The target is CSON011663, a protein from *Culicoides*, the biting midges; the sequence used here may be only one domain of it. The binder is a minibinder of 72 residues. No measured binding data enter this account: every structure and every effect described is predicted.

The target sequence is: MSQFKQVVTRNLKSYSKSLAEIDQQNSLDLMLQLLEYHTINGYCSEEKIDKAITLAPDSQEYFHEAFTGLMILSQLYLRSPKGFVKPQELLDAVTDLKIRPEFINEITQKLIELKETSNAEIERPLRLTSPQSITWRINISRQITDEKNFMRRTIVLQITTKNGKIETVVIPIAMFHKLRFQVASALKSIQNLEGRASMKI

The starting design is: MSTIVRLIIIYYKEFGSIDETFDVLEAIFKDIVDELKERGIMPKEELDKFWKDLKKDLKKLKEAMKKLEKRS

Structure prediction before any mutation:
């Protein structure tokens, strides 16, 4: 069993039932459209997901949980290094998720397409608030956190540096109140270094 | 690495200036606070107090970093 297949099985265990309940091509198509939107834009709003659910009334009971499962699967695959997970390894992992056989190839191919897209440089609209050559973009989106493996609202900062490199900083809204603690910890660290600076090397 | 330290490193690497680093850092967090207020995600009064306190904490950190830089 490949390492990727083991990771997928472990992280998607609780979504196996909902993924198996996907029985409508329309519902799958909507979920894959939302997945693509999130991959390209770095976020997908709750309103957009809720709107998609209204377009899939026969799937309302499983839509949200099944989509969350597909989001987790895609993030596990997309964050892997280029070439690390072979197409056959992905197919094997998707096959093990108890998804109906008629949908396995479509999901696998969509994920391969999304990884090719996410590896390309993508210029995105920027909300410019910097007076200088460095820009940032703020989005509030749902993102899966490592702790609970479910979607949470996050603040996503995309920072474009002078040489065109993009740095992404993700701040879960639940962690926002802890930013003052991080500043206090940094201050304490600096004060400790001040105490040592008198010993100049 | 904490979010604050990562942001400081990113901008200090770009500017080489503690003053410019903290000017941008304040601008970023003001923009975040304004976005959270506009979306109604947290109470405006709570965000205003948080921002006031954070800005004060950032000033303390900035001055401590400037002291360390001058001693080296």

The site on the target is a largely greasy surface with charged edges. Its strands contribute I134, W136, I138, I140, I155, L157, I159, V169 and I171, and a long helix adds F176, L179, V183, A186, L187 and I190. Around these lie the basic residues R153, K162 and R180 and the acidic residues E167 and E194. The binder covers the site with three helices. In the starting model, helix 1 runs along the strands, helix 2 crosses W136, I138, I140 and F176, and helix 3 follows the target's long helix. This design is the first template, and each variant is compared with the template current at that point.

Against the target, I to H at position 4 and I to F at position 28 are predicted to make for a far worse binder, so the template stands. In the template, I4 of helix 1 lies against the target's L179, Q182 and V183, and I28 of helix 2 covers W136 and L157. The variant's own contacts cannot be modelled with confidence. One plausible reason is that histidine, being more polar, suits the greasy L179 and V183 less well than isoleucine does.

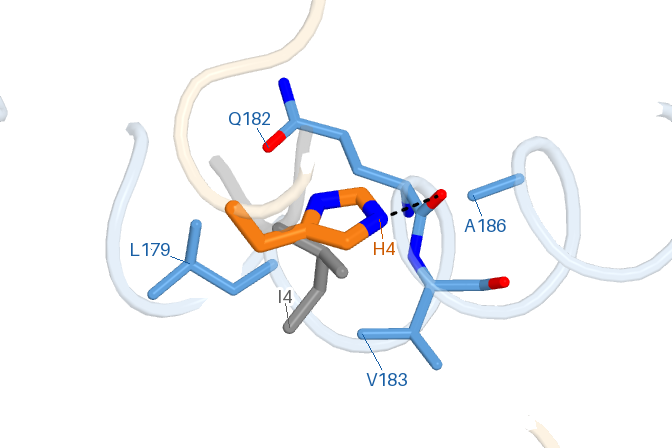
I to H at position 4, near the target's L179, Q182, V183 and A186, with the old side chain in gray, the new one in orange and the target's residues in blue. Throughout, dashed lines are the polar contacts of just the one model drawn; the text counts only contacts that most of the models share.

F to Y at position 29, R to N at position 39 and D to I at position 57 likely make the binder, relative to the template, a looser one by prediction, and none is kept. F29 touches the target's L179, R39 lies along I140, and D57 of helix 3 forms a salt bridge with R180 while also touching V183. The new contacts are uncertain, but isoleucine carries no charge, so the loss of the attraction between D57 and R180 may contribute.

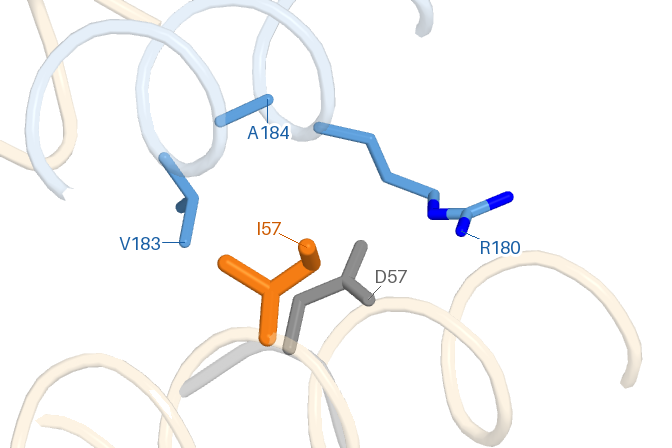
D to I at position 57, laid onto the earlier design's pose, near the target's R180, V183 and A184.

A to I at position 27, E to R at position 35 and K to H at position 60 yield a binder that, compared to the template, is predicted to grip the target about as firmly; the template is retained. On helix 2, A27 gives up its contact with the target's W136 for a marginal one with L126, and residue 35 moves from I140 to R124. Residue 60 stays at the margin, near L187. Arginine beside R124 sets two positive charges close together, which should be unfavorable, yet no net cost is predicted, and the contacts do not show what compensates.

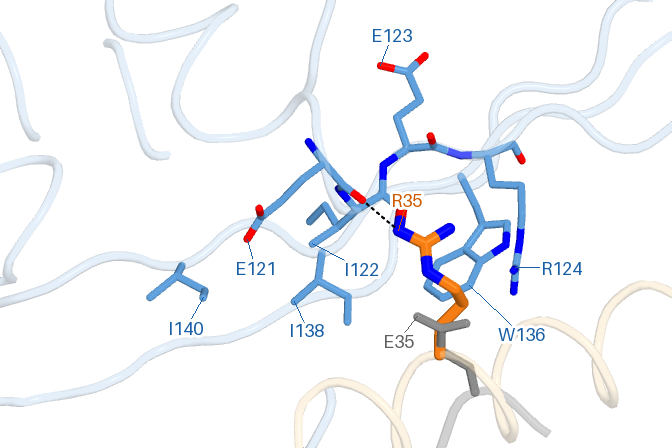
E to R at position 35, near the target's E121, I122, E123, R124, W136, I138 and I140.

As a result of R to V at position 39, L to E at position 58 and R to Y at position 71, affinity toward the target is predicted to be lost, and the template is unchanged. R39 lies along the target's I140, L58 of helix 3 rests on V183, and the side chain of R71 hydrogen-bonds to the backbone of E194. No reliable placement exists for the new residues. The likeliest problem is glutamate at position 58, which would bring a charge to a greasy contact, though the three mutations are not separated.

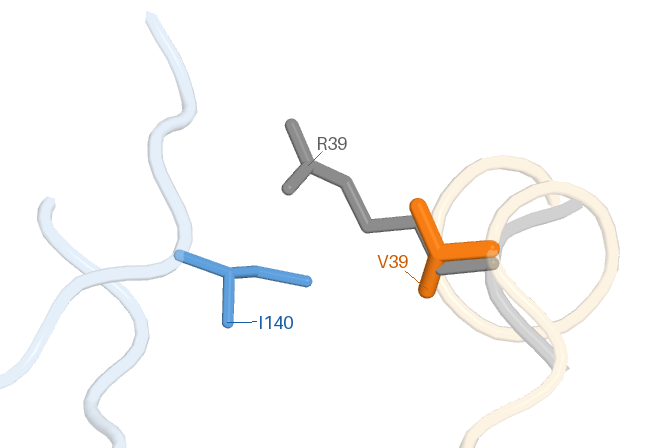
R to V at position 39, laid onto the earlier design's pose, near the target's I140.

In the model, E to Q at position 14, F to K at position 29 and L to R at position 58 render the binder far less sticky toward the target, so all three are dropped. E14, on helix 1, touches the target's I134, T161 and K162 and hydrogen-bonds with K162; F29 meets L179, and L58 meets V183. The variant's interface is not resolved with any certainty. Lysine and arginine probably suit L179 and V183 poorly, since both put a positive charge where the template has a greasy side chain.

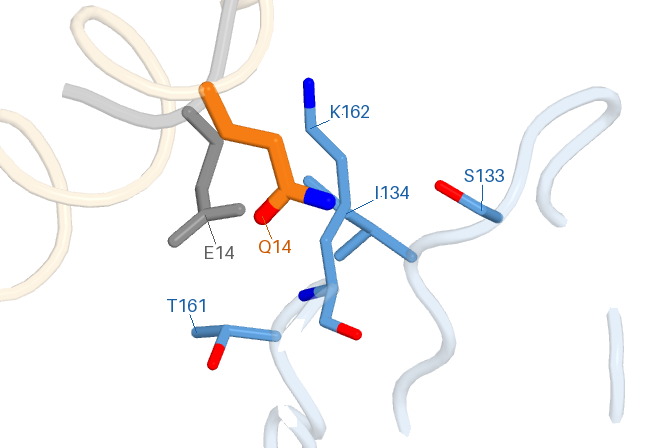
E to Q at position 14, laid onto the earlier design's pose, near the target's S133, I134, T161 and K162.

Against the target, T to I at position 3, R to E at position 39 and D to E at position 57 are predicted to make for a binder about as good as the template, which remains in place. I3 keeps T3's contacts with the target's I171 and L179 and its backbone hydrogen bond to Q182, and it adds M175. E39 sits only loosely near I140 and R153. E57 still touches V183 but no longer forms the salt bridge with R180. Elsewhere, R6 loses its salt bridge with E167. The added greasy contact at position 3 may offset part of these losses.

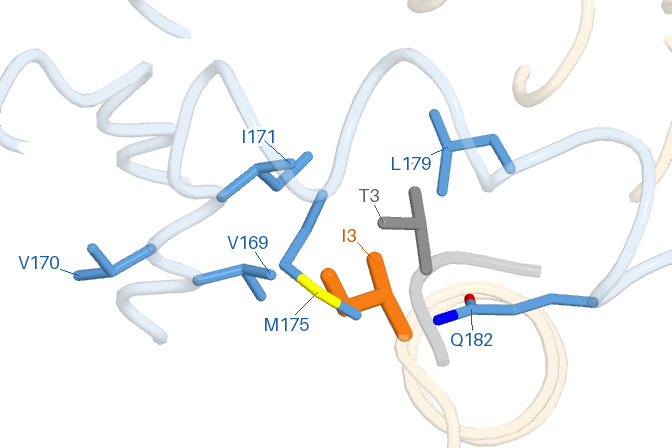
T to I at position 3, near the target's V169, V170, I171, M175, L179 and Q182.

I to W at position 10, E to R at position 14 and E to A at position 38 likely make the binder, relative to the template, a looser one by prediction; the template carries on. I10 touches the target's I159 and E167, E14 lies by I134, T161 and K162, and E38 has no steady contact. The new side chains cannot be placed confidently. Arginine at position 14 would bring a positive charge toward K162, a likely source of repulsion, although the larger tryptophan may matter as well.

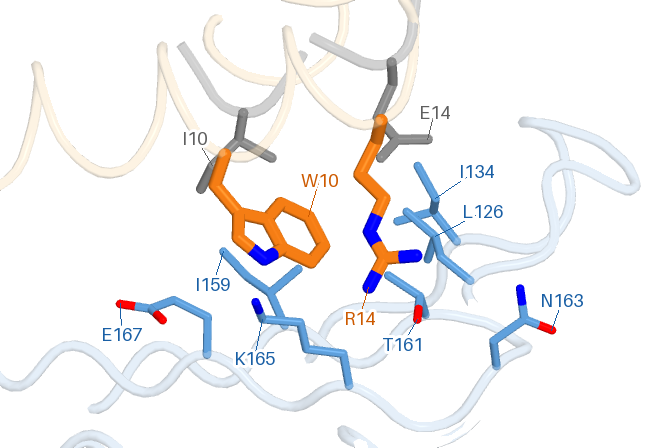
E to R at position 14 and I to W at position 10, near the target's L126, I134, I159, T161, N163, K165 and E167.

V to E at position 24, R to I at position 39 and E to A at position 46 yield a binder that, compared to the template, is predicted to grip the target about as firmly, and the template is kept. E24 has only a slight contact with the target's W136, where V24 sat closely. I39 keeps the contact with I140, and position 46 has no steady contact before or after. Isoleucine is a natural partner for the greasy I140, which may help to balance the weaker contact at position 24.

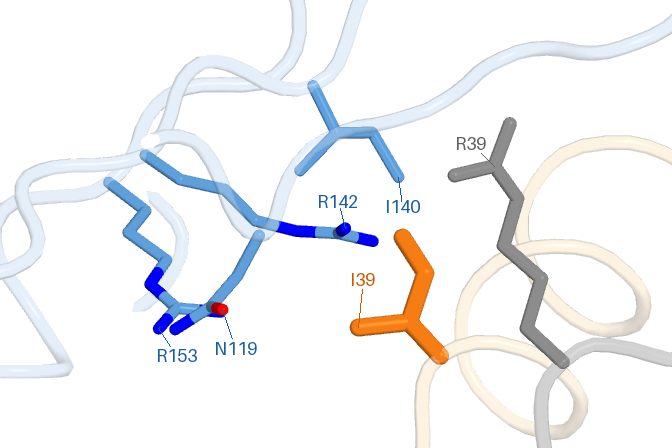
R to I at position 39, near the target's N119, I140, R142 and R153.

As a result of L to I at position 36, L to K at position 54 and D to E at position 57, affinity toward the target is predicted to be lost by a wide margin, and the template stays as it was. L36 of helix 2 fits against the target's I155 and F176, L54 of helix 3 lies on R180, and D57 pairs with R180. The variant has no dependable pose. Lysine at position 54 would probably repel R180. D to E at position 57 also occurs in a variant predicted to be even with the template, so it is less likely to be the main cause.

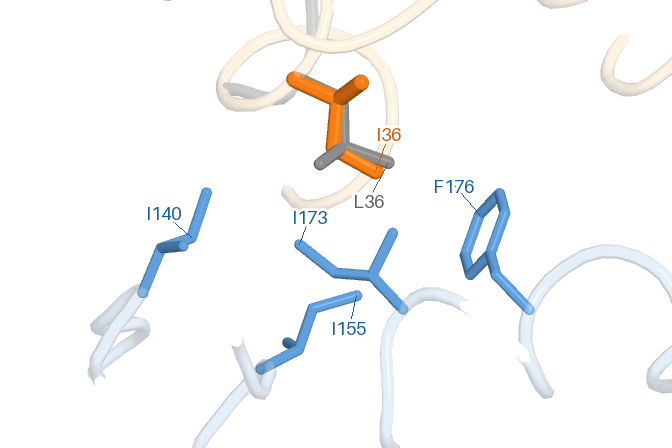
L to I at position 36, laid onto the earlier design's pose, near the target's I140, I155, I173 and F176.

In the model, E to D at position 38, E to K at position 46 and L to I at position 61 render the binder less sticky toward the target, and the template is not replaced. Positions 38 and 46 have no steady contact in either design. L61, on helix 3, touches the target's V183, A186 and L187, whereas I61 keeps only V183. The differently branched side chain may reach less of this greasy surface, but contacts made by R6, I10 and L58 are lost too.

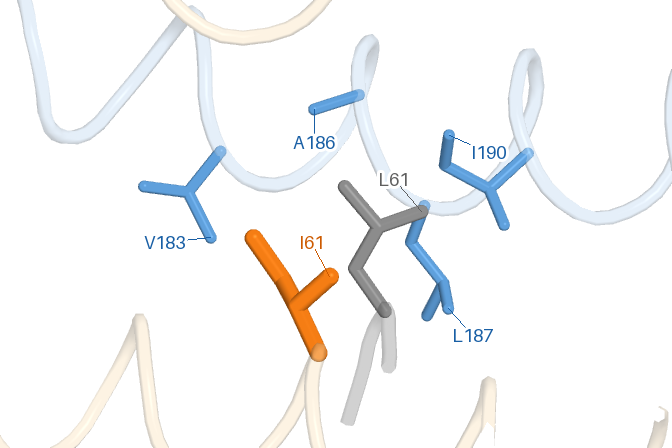
L to I at position 61, near the target's V183, A186, L187 and I190.

Against the target, F to L at position 29, R to E at position 39 and M to E at position 42 are predicted to make for a better binder, and all three are carried forward into a new template. L29 touches the target's F176 and L179 only lightly. E39 keeps the contact with I140 and gains a salt bridge with R153. At position 42, in a loop, the contact with F176 gives way to a hydrogen bond with H177. Replacing a positive charge with a negative one near R153 is a plausible part of the gain, but the variant does not isolate it.

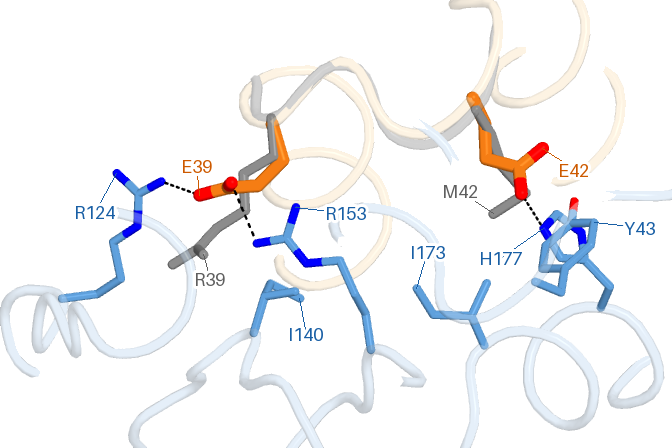
R to E at position 39 and M to E at position 42, with the old binder laid onto the new pose, near the target's Y43, R124, I140, R153, I173 and H177.

Y to L at position 11 and W to Y at position 51 likely make the binder, relative to the template, a far tighter one by prediction, and both are carried forward. Y11 of helix 1 covers the target's I134 and I159, whereas L11 only grazes I134. Position 51 has no steady contact before or after. The contacts made at these two positions therefore do not explain the large predicted gain, and the two mutations are not tested apart.

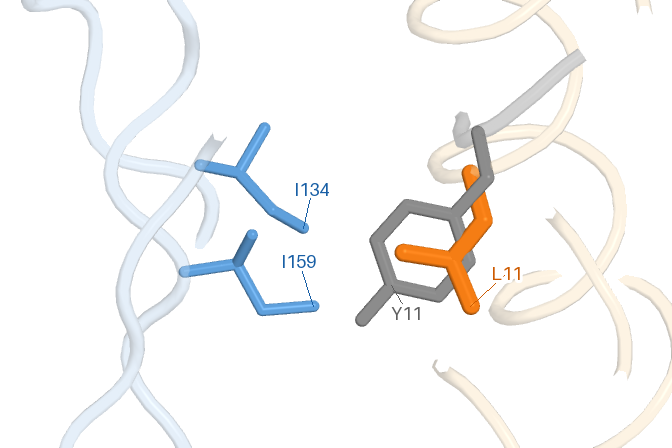
Y to L at position 11, near the target's I134 and I159.

I to L at position 4 and F to L at position 50 yield a binder that, compared to the template, is predicted to grip the target less firmly, so the template holds. L4 keeps the backbone hydrogen bond to the target's Q182 and the contacts with Q182 and V183. L50 still meets F176, H177 and R180. Leucine is smaller than phenylalanine and lacks its ring, so it may fill the space beside F176 and H177 less well.

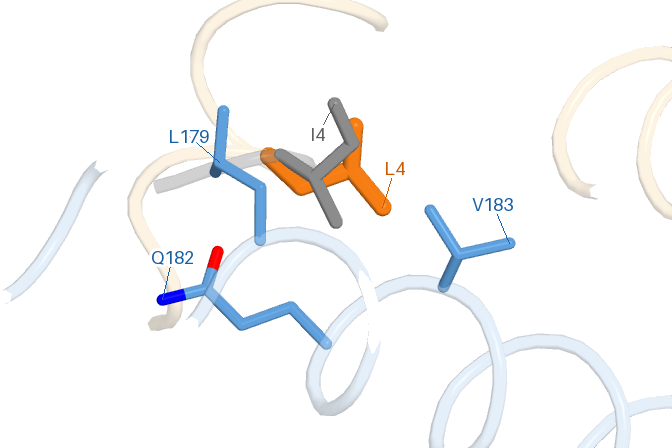
I to L at position 4, near the target's L179, Q182 and V183.

As a result of I to V at position 28, L to F at position 29 and K to Y at position 67, affinity toward the target is predicted to be lost, and the template is left alone. V28 retains I28's contacts with the target's W136 and L157. F29, the residue of the starting design, touches F176 and L179 more closely than L29 does, and Y67 still lies against E194. Contacts at the mutated positions are thus kept or strengthened, and they do not account for the loss.

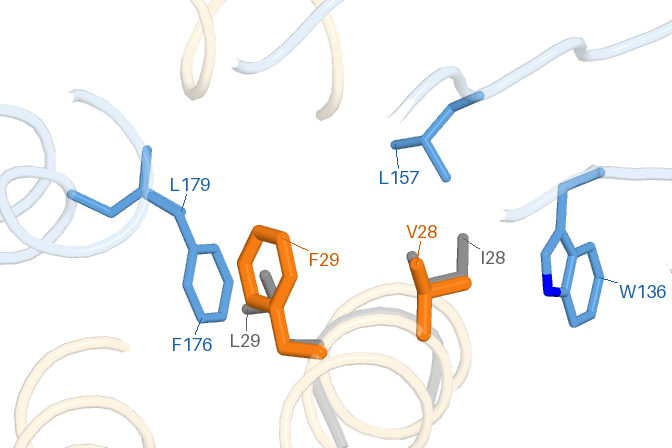
I to V at position 28 and L to F at position 29, with the old binder laid onto the new pose, near the target's W136, L157, F176 and L179.

In the model, D to I at position 53 and L to F at position 58 render the binder less sticky toward the target, and neither is adopted. D53 forms a salt bridge with the target's R180; I53 still touches R180 but cannot pair with its charge. F58 rests on V183, as L58 does. The lost salt bridge is the more evident reason, though the larger ring at position 58 may also play a part.

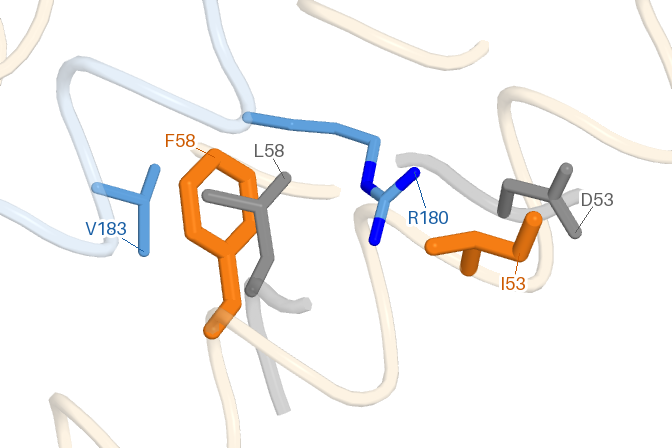
D to I at position 53 and L to F at position 58, near the target's R180 and V183.

Against the target, F to L at position 15, E to D at position 39 and L to F at position 61 are predicted to make for a binder about as good as the template, which is not replaced. L15 keeps the contact with the target's I134. D39 pairs with R142 and R153 but gives up I140. F61 holds V183, A186 and L187 and also reaches I190, while K67 loses E194. The retained negative charge at position 39 fits the small net effect.

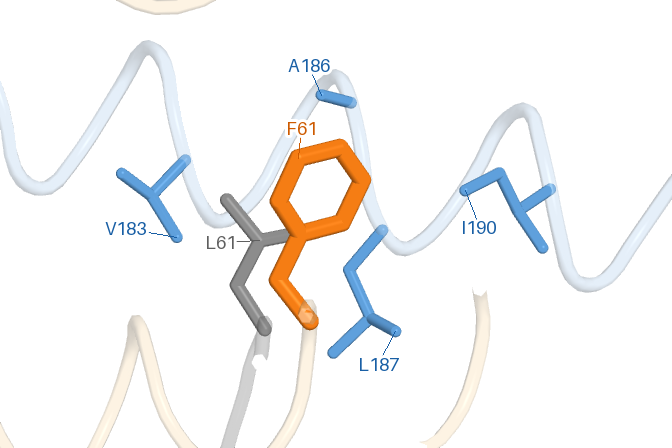
L to F at position 61, near the target's V183, A186, L187 and I190.

The best design overall is therefore the template that carries L11, L29, E39, E42 and Y51, and it is predicted to bind far better than the starting design.

The final sequence is: MSTIVRLIIILYKEFGSIDETFDVLEAILKDIVDELKEEGIEPKEELDKFYKDLKKDLKKLKEAMKKLEKRS

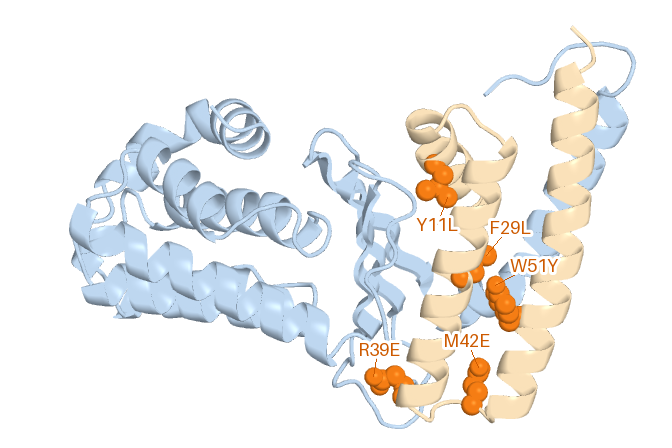
The whole final complex, with the target in pale blue, the binder in pale orange and the side chains that differ from the start as orange spheres.

Taken together, the predictions favor a binder that lays greasy side chains along the target's strands and long helix and sets acids against its basic residues. Isoleucine at positions 4 and 28 and leucine at positions 36 and 58 are best kept, since every replacement tried there falls in a weaker variant, always alongside other mutations. Position 61 wants a large greasy side chain: phenylalanine appears in an even variant, isoleucine in a weaker one. Phenylalanine at position 50 also looks worth keeping.

Acids are favored at positions 53 and 57, facing R180, and at position 14, near K162. At position 39, glutamate or aspartate can pair with R153; isoleucine is tolerated in one variant, while asparagine and valine occur only in weaker ones. Glutamate at position 42 and leucine at position 29 belong to a better combination, and leucine at position 11 to a much better one, but their separate shares are unknown. Positions 3, 15, 24, 27 and 35 appear more tolerant.

What the predictions advise against is charge on the greasy contact at position 58, and positive charge at positions 14 and 54, close to K162 and R180. Arginine at position 35, near R124, shows that such a clash need not be costly everywhere.